Designing a minibinder against a bacterial BadM/Rrf2 family transcriptional regulator

The surface this binder covers is a patchwork of helices and loops, with a nonpolar patch beside a polar helix and an arginine-rich loop farther along. It belongs to a bacterial BadM/Rrf2 family transcriptional regulator, and the binder is a 91-residue miniprotein. Every structure here is predicted, and every verdict on binding is computed from those structures rather than measured.

Target sequence: MQLTRFTDVSLRVLMHLARLAPHEQATTQDIAARYNVPYNHLNKAVHHLSKAGWITSSRGRGGGIRLAVAPGELRIGEVVRSTEPPGDVVDCFSQTCPLRFACALKCALDEAHRAFYARLDEYTLADVAGNPGQALLELA

Starting binder: ESFKEKLKKLSLKELYELYEELRDSYYYFNEDYDYVFDALRKRTKEEYKKSRDEVEEFIKENVGEDYTLEDYLGQLYTNDEIDEFYKEVDQ

Predicted complex (target, then binder):
């Protein structure tokens, strides 16, 4: 299972902002350059995170972005759930799904999917932003 | 006809509406979003060269009543690219 590029970019934005000093803000342009992300892709991620209420962004030249929530109050599972495609791990209502009539296997896969998000809900942005290496070890 | 060729037939308003729709679709990055973004950048320059007033009216009517040109360009261009934008359209 691999998270989407959109989720990866979104998490990198949030973790970067969580590491800033309280009076600091970052520009979308600087974050895009730092993580080698196209400007339009970063703008889409920022737009999403702003609509979710997790960041604030200023318009125009010289605008910046910053967290709108305390990092300790934002759960990683909330973020990933909002940036990943919705729906089941297996589309059993599609004509091409081999698991359409294999309820036990579908049920096991659905349980694993729910457990994935339940585990992420145990971590806040604060938990993962303090040490990128530590955050990766905790998620694995 | 390719999606990119179809975009050339759209007005600035139609391109901006499509851009907003694709931007608000937050599940993943796709080529359509990239193509529309590029088309919108190009069309903004072309239309501004033709008439500053028409683009500024477009922004007021379709993007936001209190949006300046630089507020709008900030969605599409980096600061350095905004500087290049002014050089190109003022010549």
């Amino acid at each position: 299972m691999q998270l989407t590029r959109f989720t990866d970019v979104s998490l990198r934005v949030l973790m970067h902002l969580a590491r800033l000093a309280p009076h600091e803000q970052a520009t979308t342009q600087d974050i895009a350059a730092r993580y080698n992300v196209p400007y339009n892709h970063l703008n889409k991620a920022v737009h999403h995170l702003s609509k979710a209420g997790w960041i604030t962004s200023s318009r125009g030249r010289g605008g910046g972005i910053r967290l709108a929530v305390a990092p300790g109050e934002l759960r990683i599972g909330e973020v990933v759930r909002s940036t990943e495609p919705p729906g089941d791990v297996v589309d059993c209502f599609s004509q091409t799904c081999p698991l359409r009539f294999a309820c036990a296997l579908k049920c096991a896969l659905d349980e694993a999917h729910r457990a994935f998000y339940a585990r992420l809900d145990e971590y806040t942005l604060a938990d993962v932003a303090g040490n990128p290496g530590q955050a990766l070890l905790e998620l694995a | 006809e390719s999606f990119k060729e179809k975009l050339k037939k759209l007005s600035l308003k139609e391109l901006y509406e499509l851009y907003e729709e694709l931007r608000d679709s937050y599940y993943y990055f796709n080529e359509d979003y990239d193509y529309v973004f590029d088309a919108l950048r190009k069309r903004t320059k072309e239309e501004y060269k033709k008439s500053r007033d028409e683009v500024e009216e477009f922004i007021k009517e379709n993007v936001g009543e209190d949006y300046t040109l630089e507020d709008y360009l900030g969605q599409l261009y980096t600061n350095d690219e905004i500087d290049e934008f002014y050089k190109e359209v003022d010549q």

Each round makes one or two substitutions in the reference, meaning the best binder so far, and compares the result with it.

Is Asp34His expected to keep, gain or lose binding? It is likely to lose a great deal. Asp34, in the binder's third helix, hydrogen-bonds to the target's Asn40 and His41, and with histidine the model cannot place the binder reliably. A compact carboxylate probably serves these two partners in a way that a bulkier, mostly neutral ring cannot.

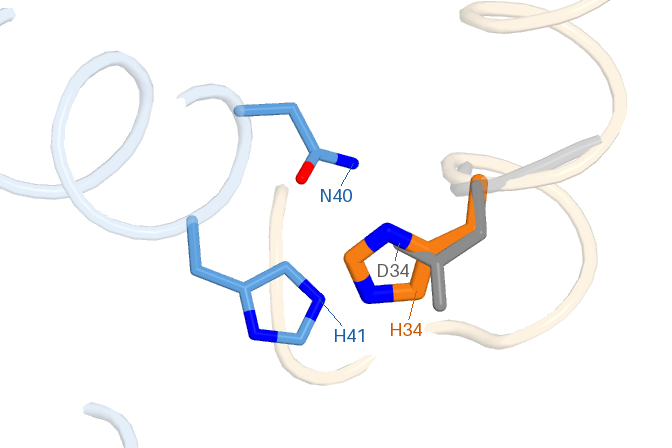
Asp34His near the target's Asn40 and His41, overlaid on the reference pose, with the old side chain gray, the new one orange and target residues blue. Each close-up shows one of several predicted models, with close polar atoms joined by dashes; the text follows the consensus of the predictions, so the two can differ.

How does Glu70Lys fare against the reference? It fares worse in the prediction. Glu70, in the binder's fifth helix, forms a salt bridge with the target's Arg61, whereas lysine only grazes the target's Gly60. A positive charge is plausibly unwelcome beside this arginine-rich loop.

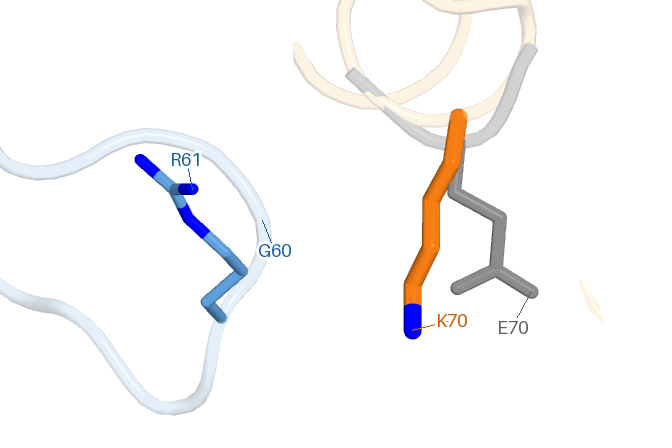
Glu70Lys with the target's Gly60 and Arg61.

Do Arg23Gln and Ser25Glu together strengthen the binder's hold? No, predicted binding gets weaker. Arg23, in the binder's second helix, both packs against and hydrogen-bonds to the target's His47, and glutamine keeps only the packing. Loop position 25 retains its backbone hydrogen bond to the target's Lys44. The lost bond is a suspect, but this round cannot separate the two substitutions.

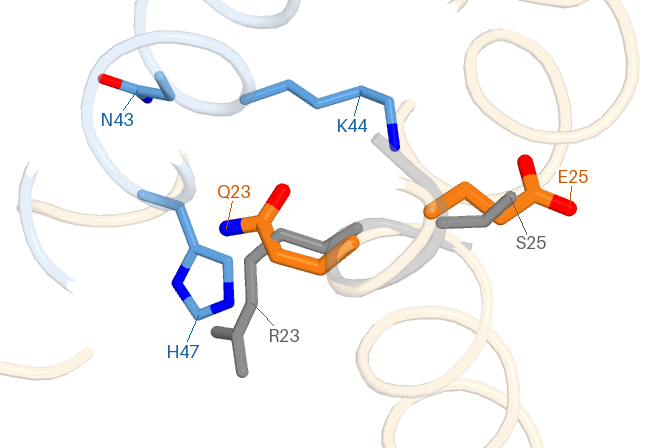
Arg23Gln and Ser25Glu with the target's Asn43, Lys44 and His47.

Is binding preserved with Arg23His? No, it is predicted to fall sharply. The histidine rests against the target's Asn43, Lys44 and His47 but makes no hydrogen bond to His47. The binder's Tyr28 also loses its backbone bond to Lys44, although its Tyr27 gains contact with the target's Phe6. A short ring seems a poor replacement for arginine's long, hydrogen-bonding arm.

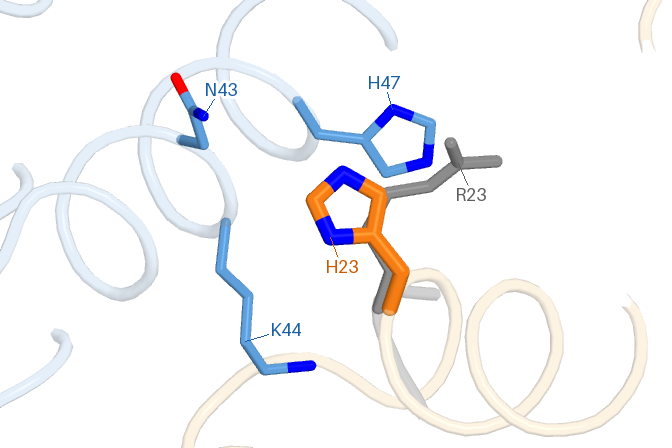
Arg23His with the target's Asn43, Lys44 and His47.

Is Thr78Leu worth synthesizing for tighter binding? No, it is expected to bind worse. Both residues pack against the target's Gln29 and Tyr39 from the loop before the binder's sixth helix. Elsewhere, the binder's Tyr19 gains a hydrogen bond to the target's Asn43, and its Tyr26 leaves the target's Ser82. These contacts offer no clear explanation.

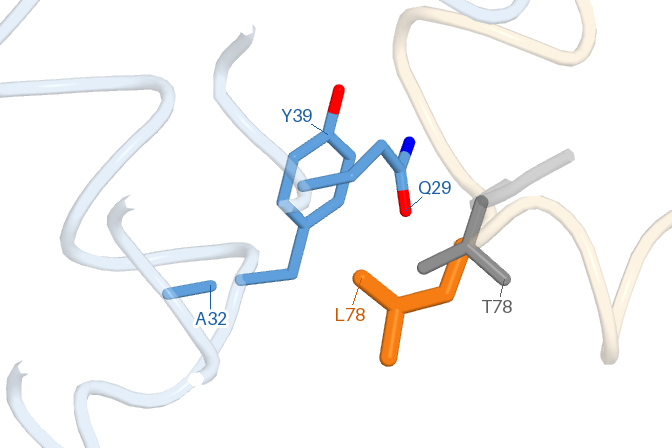
Thr78Leu with the target's Gln29, Ala32 and Tyr39.

Should Arg23Gln on its own keep, gain or lose binding? It is predicted to lose binding. Glutamine again touches the target's His47 without hydrogen-bonding to it, while the binder's Tyr27 leaves the target's Pro86 and its Tyr28 loses the backbone bond to Lys44. So this substitution is costly even without Ser25Glu. Every replacement of Arg23 has dropped the His47 bond, suggesting that arginine's reach matters.

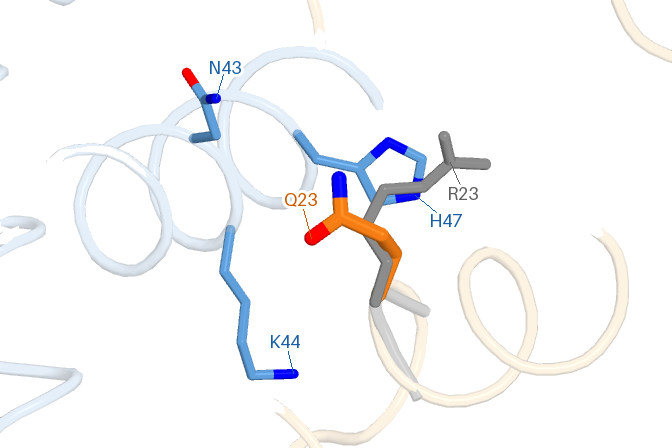
Arg23Gln with the target's Asn43, Lys44 and His47.

How does the pairing of Tyr27Ile and Phe29Ala compare? It fares worse in the model. Both sit in the loop after the binder's second helix. Tyr27 lies against the target's Pro85 and Pro86, while isoleucine only brushes Lys44. Phe29 nestles among the target's Arg5, Phe6, Val9, His41 and Lys44, where alanine makes no lasting contact. Emptying that site is a plausible cause, though either substitution could contribute.

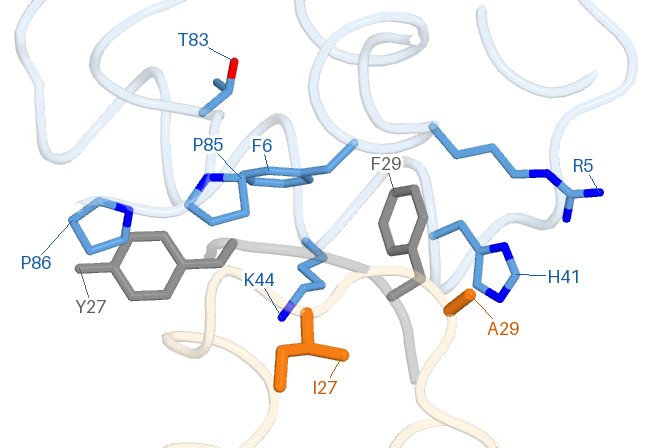
Tyr27Ile and Phe29Ala with the target's Arg5, Phe6, His41, Lys44, Thr83, Pro85 and Pro86.

Do Tyr28Asp and Tyr67Trp tighten the binder's grip? Yes, they strengthen predicted binding, and this variant becomes the reference. Loop position 28 trades its backbone bond to the target's Lys44 for packing on Thr4 and a hydrogen bond to the backbone of Arg5. Trp67, in another binder loop, leans on the target's Arg59 as tyrosine did. Aspartate may suit the positive surroundings, and a broader ring may suit the arginine, but neither can be credited alone.

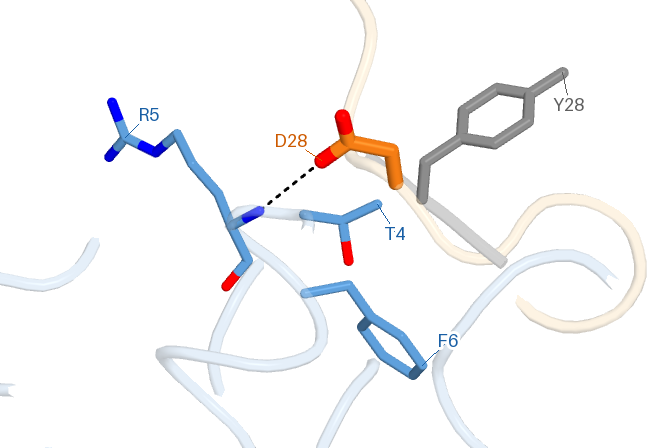
Tyr28Asp with the target's Thr4, Arg5 and Phe6.

Does binding survive Tyr27Asn with Phe29Leu? No, the prediction is far worse, and the binder has no dependable placement. In the new reference, Tyr27 only skims the target's Lys44, Pro85 and Pro86, while Phe29 still fills its site by the target's Phe6 and Val9. That makes the loss of phenylalanine the likelier cause, although the pair leaves this unproven.

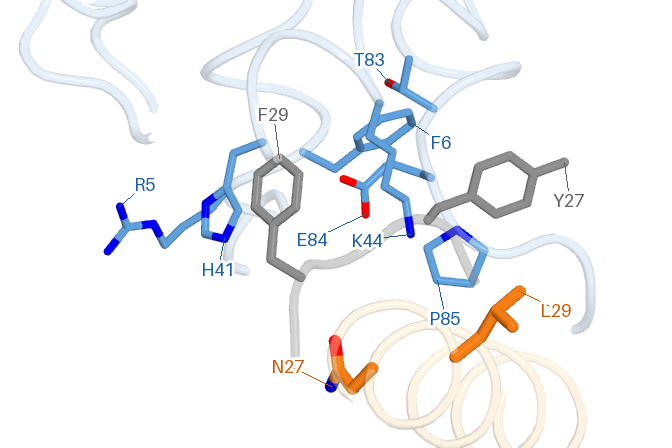
Tyr27Asn and Phe29Leu, overlaid on the reference pose, with the target's Arg5, Phe6, His41, Lys44, Thr83, Glu84 and Pro85.

Would Tyr33Phe with Asp83Thr be worth making for tighter binding? Probably not, since predicted binding looks unchanged and the reference stands. In the binder's third helix, Phe33 keeps tyrosine's packing on the target's Asn40, His41 and Lys44 but lacks the hydroxyl that bonds to the Asn40 backbone. In the sixth helix, Thr83 replaces a salt bridge to the target's Arg61 with a hydrogen bond. Both the hydroxyl and the charge appear dispensable, at least together.

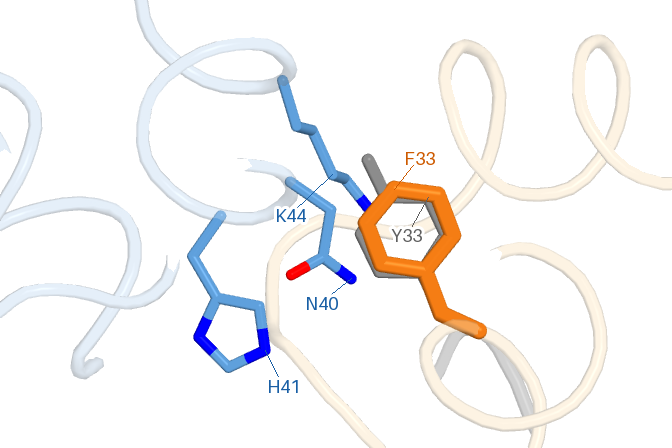
Tyr33Phe with the target's Asn40, His41 and Lys44.

Which way is Gly74Lys expected to move binding? It is likely to weaken it. This position in the binder's fifth helix keeps its backbone hydrogen bond to the target's Tyr39, and lysine adds one to the backbone of the target's Gly60. The added contact does not explain the decline, but bulk or positive charge beside the arginine-rich loop might.

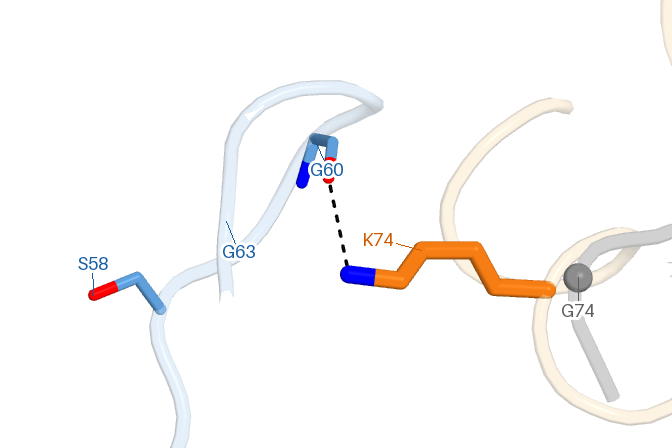
Gly74Lys with the target's Ser58, Gly60 and Gly63.

How does Tyr27Pro fare against the reference? It fares better in the prediction and becomes the new reference, keeping Asp28 and Trp67. Where tyrosine made only glancing contacts, proline packs against the target's Phe6 and Thr83. The binder's Asp28 shifts from the target's Thr4 and Arg5 to Lys44, forming a salt bridge and a backbone hydrogen bond, while Phe29 loses touch with that lysine. Proline restricts the backbone, so it may hold the loop in a shape that fits this surface.

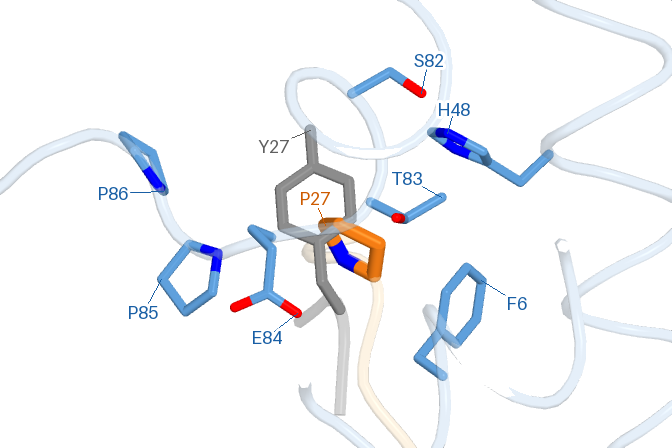
Tyr27Pro with the target's Phe6, His48, Ser82, Thr83, Glu84, Pro85 and Pro86.

Does Phe29Gln strengthen the binder's hold? No, modelled binding gets weaker. Phenylalanine packs against the target's Arg5, Phe6, Val9 and His41, whereas glutamine finds no stable partner. The binder's Tyr26 and Asp28 also lose their backbone bonds to the target's Lys44. A flexible, polar side chain seems unable to anchor the loop in this partly greasy site.

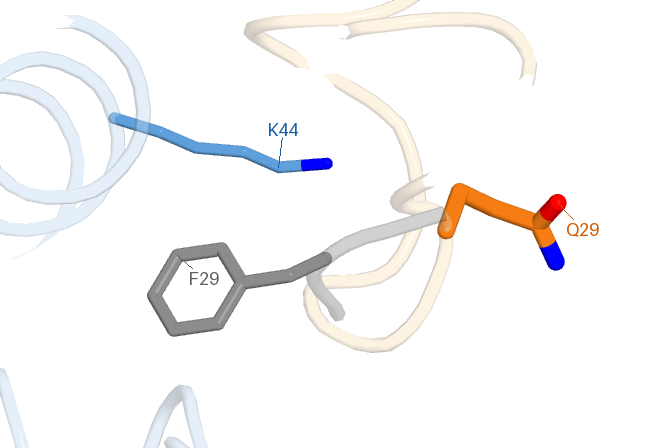
Phe29Gln with the target's Lys44, the reference binder overlaid on the variant's pose.

Is binding preserved with Tyr26Ser and Asp38Glu? Yes, it is essentially preserved in the prediction, and the reference stays. Serine gives up the loop tyrosine's packing on the target's Pro85 and Pro86 but keeps the backbone bond to Lys44. Position 38, in the binder's third helix, has no persistent target contact with either residue. Covering the two prolines therefore appears optional.

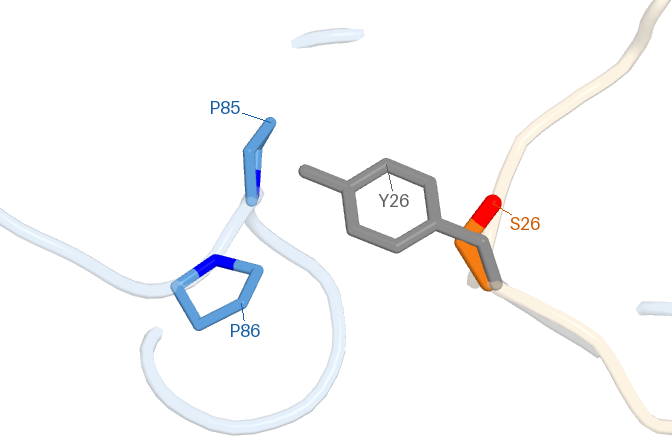
Tyr26Ser with the target's Pro85 and Pro86.

Is Glu70Asp worth synthesizing for tighter binding? Probably not, as computed binding is about the same, so Glu70 stays. The shorter aspartate touches the target's Arg61 without forming the salt bridge, and the binder's Arg23 loses its hydrogen bond to the target's His47. Set beside Glu70Lys, this suggests that the charge at position 70 matters more than the exact bridge. It also cautions that the His47 bond may not be all that Arg23 provides.

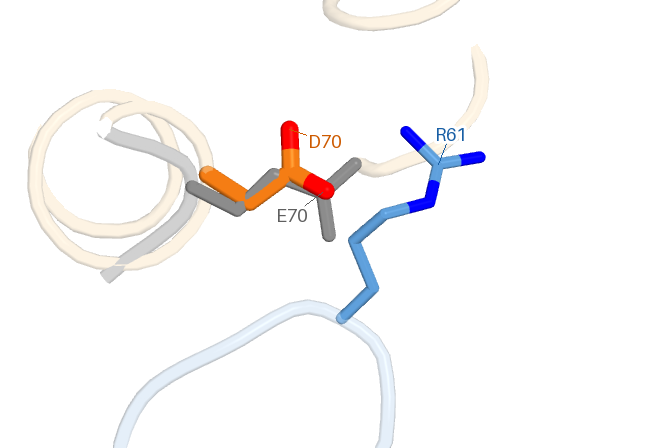
Glu70Asp with the target's Arg61.

Is Phe29Met expected to keep, gain or lose binding? It is likely to lose binding. Methionine touches the target's Phe6, His41 and Lys44 but misses Arg5 and Val9. The target's Lys44 also loses its salt bridge with the binder's Asp28 and its bond to the Tyr26 backbone. Being hydrophobic is apparently not enough here, and the flat, rigid ring seems to count.

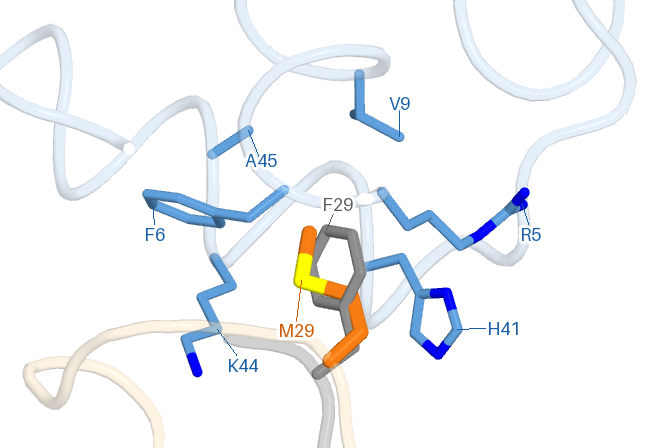
Phe29Met with the target's Arg5, Phe6, Val9, His41, Lys44 and Ala45.

How do Tyr33His and Thr78Ser fare together? They fare far worse in the model. His33 hydrogen-bonds to the target's Asn40 and still touches Lys44, but no longer packs on Asn40. Ser78 keeps contact with the target's Gln29 but loses Tyr39, and the binder's Asn79 loses its backbone bond to Gln29. Both smaller side chains give up packing, so either or both may be responsible.

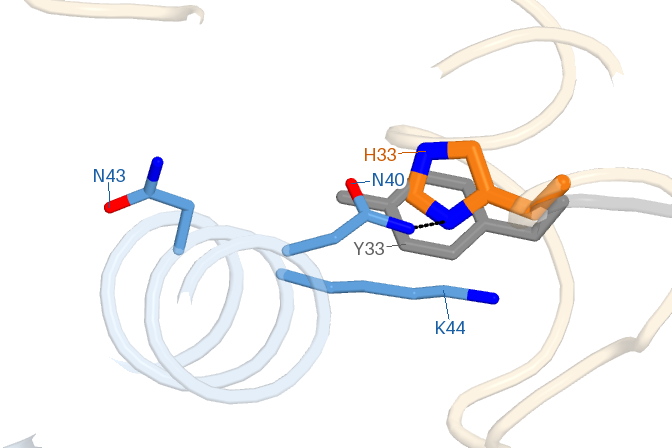
Tyr33His with the target's Asn40, Asn43 and Lys44.

Does Leu76Ala strengthen binding? No, it is predicted to weaken it. Leu76, in the binder's fifth helix, only grazes the target's Tyr39, and alanine similarly brushes Tyr39 and Asn43. The binder's Asn79 loses a hydrogen bond to the backbone of the target's Arg61. The direct contacts explain little, so leucine may instead support the binder's own fold.

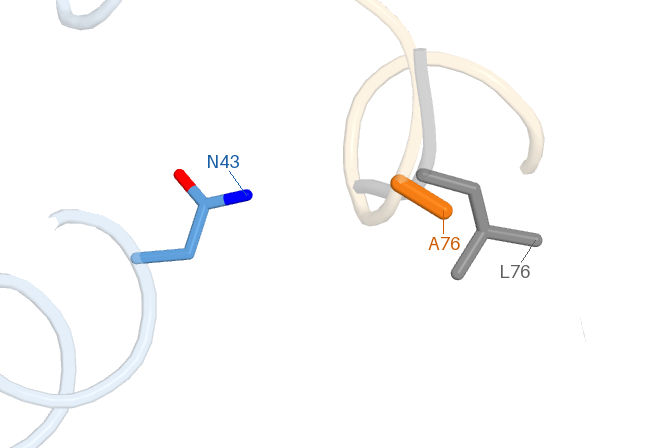
Leu76Ala with the target's Asn43.

The best design overall carries Tyr27Pro, Tyr28Asp and Tyr67Trp. It is predicted to bind far better than the starting binder, with a confidently modelled interface.

Final binder: ESFKEKLKKLSLKELYELYEELRDSYPDFNEDYDYVFDALRKRTKEEYKKSRDEVEEFIKENVGEDWTLEDYLGQLYTNDEIDEFYKEVDQ

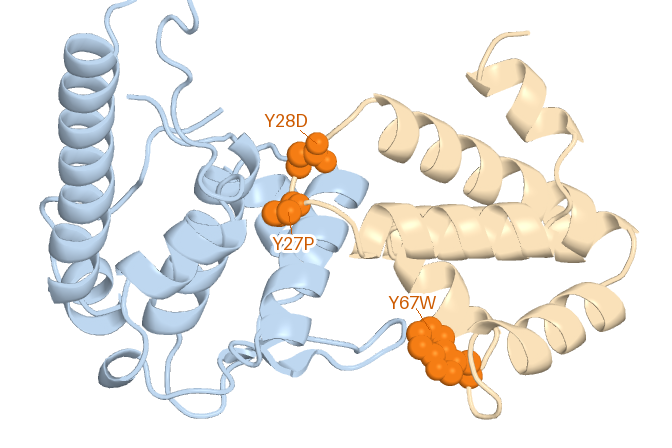
The whole final complex, with the target pale blue, the binder pale orange and the side chains that differ from the start as orange spheres.

For this target, the predictions favor a binder loop with phenylalanine at 29 against the target's Arg5, Phe6, Val9 and His41, and proline at 27 against its Phe6 and Thr83. Aspartate at 28 complements the target's Lys44, though it was only tested together with tryptophan at 67, which lies on the target's Arg59. Along the target's polar helix, they favor arginine at 23 for His47, aspartate at 34 for Asn40 and His41, and tyrosine or phenylalanine at 33. Near the target's Tyr39 and Arg61, they favor an acid at 70, glycine at 74, leucine at 76 and threonine at 78. Binder positions 26, 38 and 83 appear more forgiving.

The predictions argue against smaller or more flexible replacements for the binder's Phe29, histidine at 23 or 34, combining His33 with Ser78, and lysine at 70 or 74 beside the target's arginine-rich loop.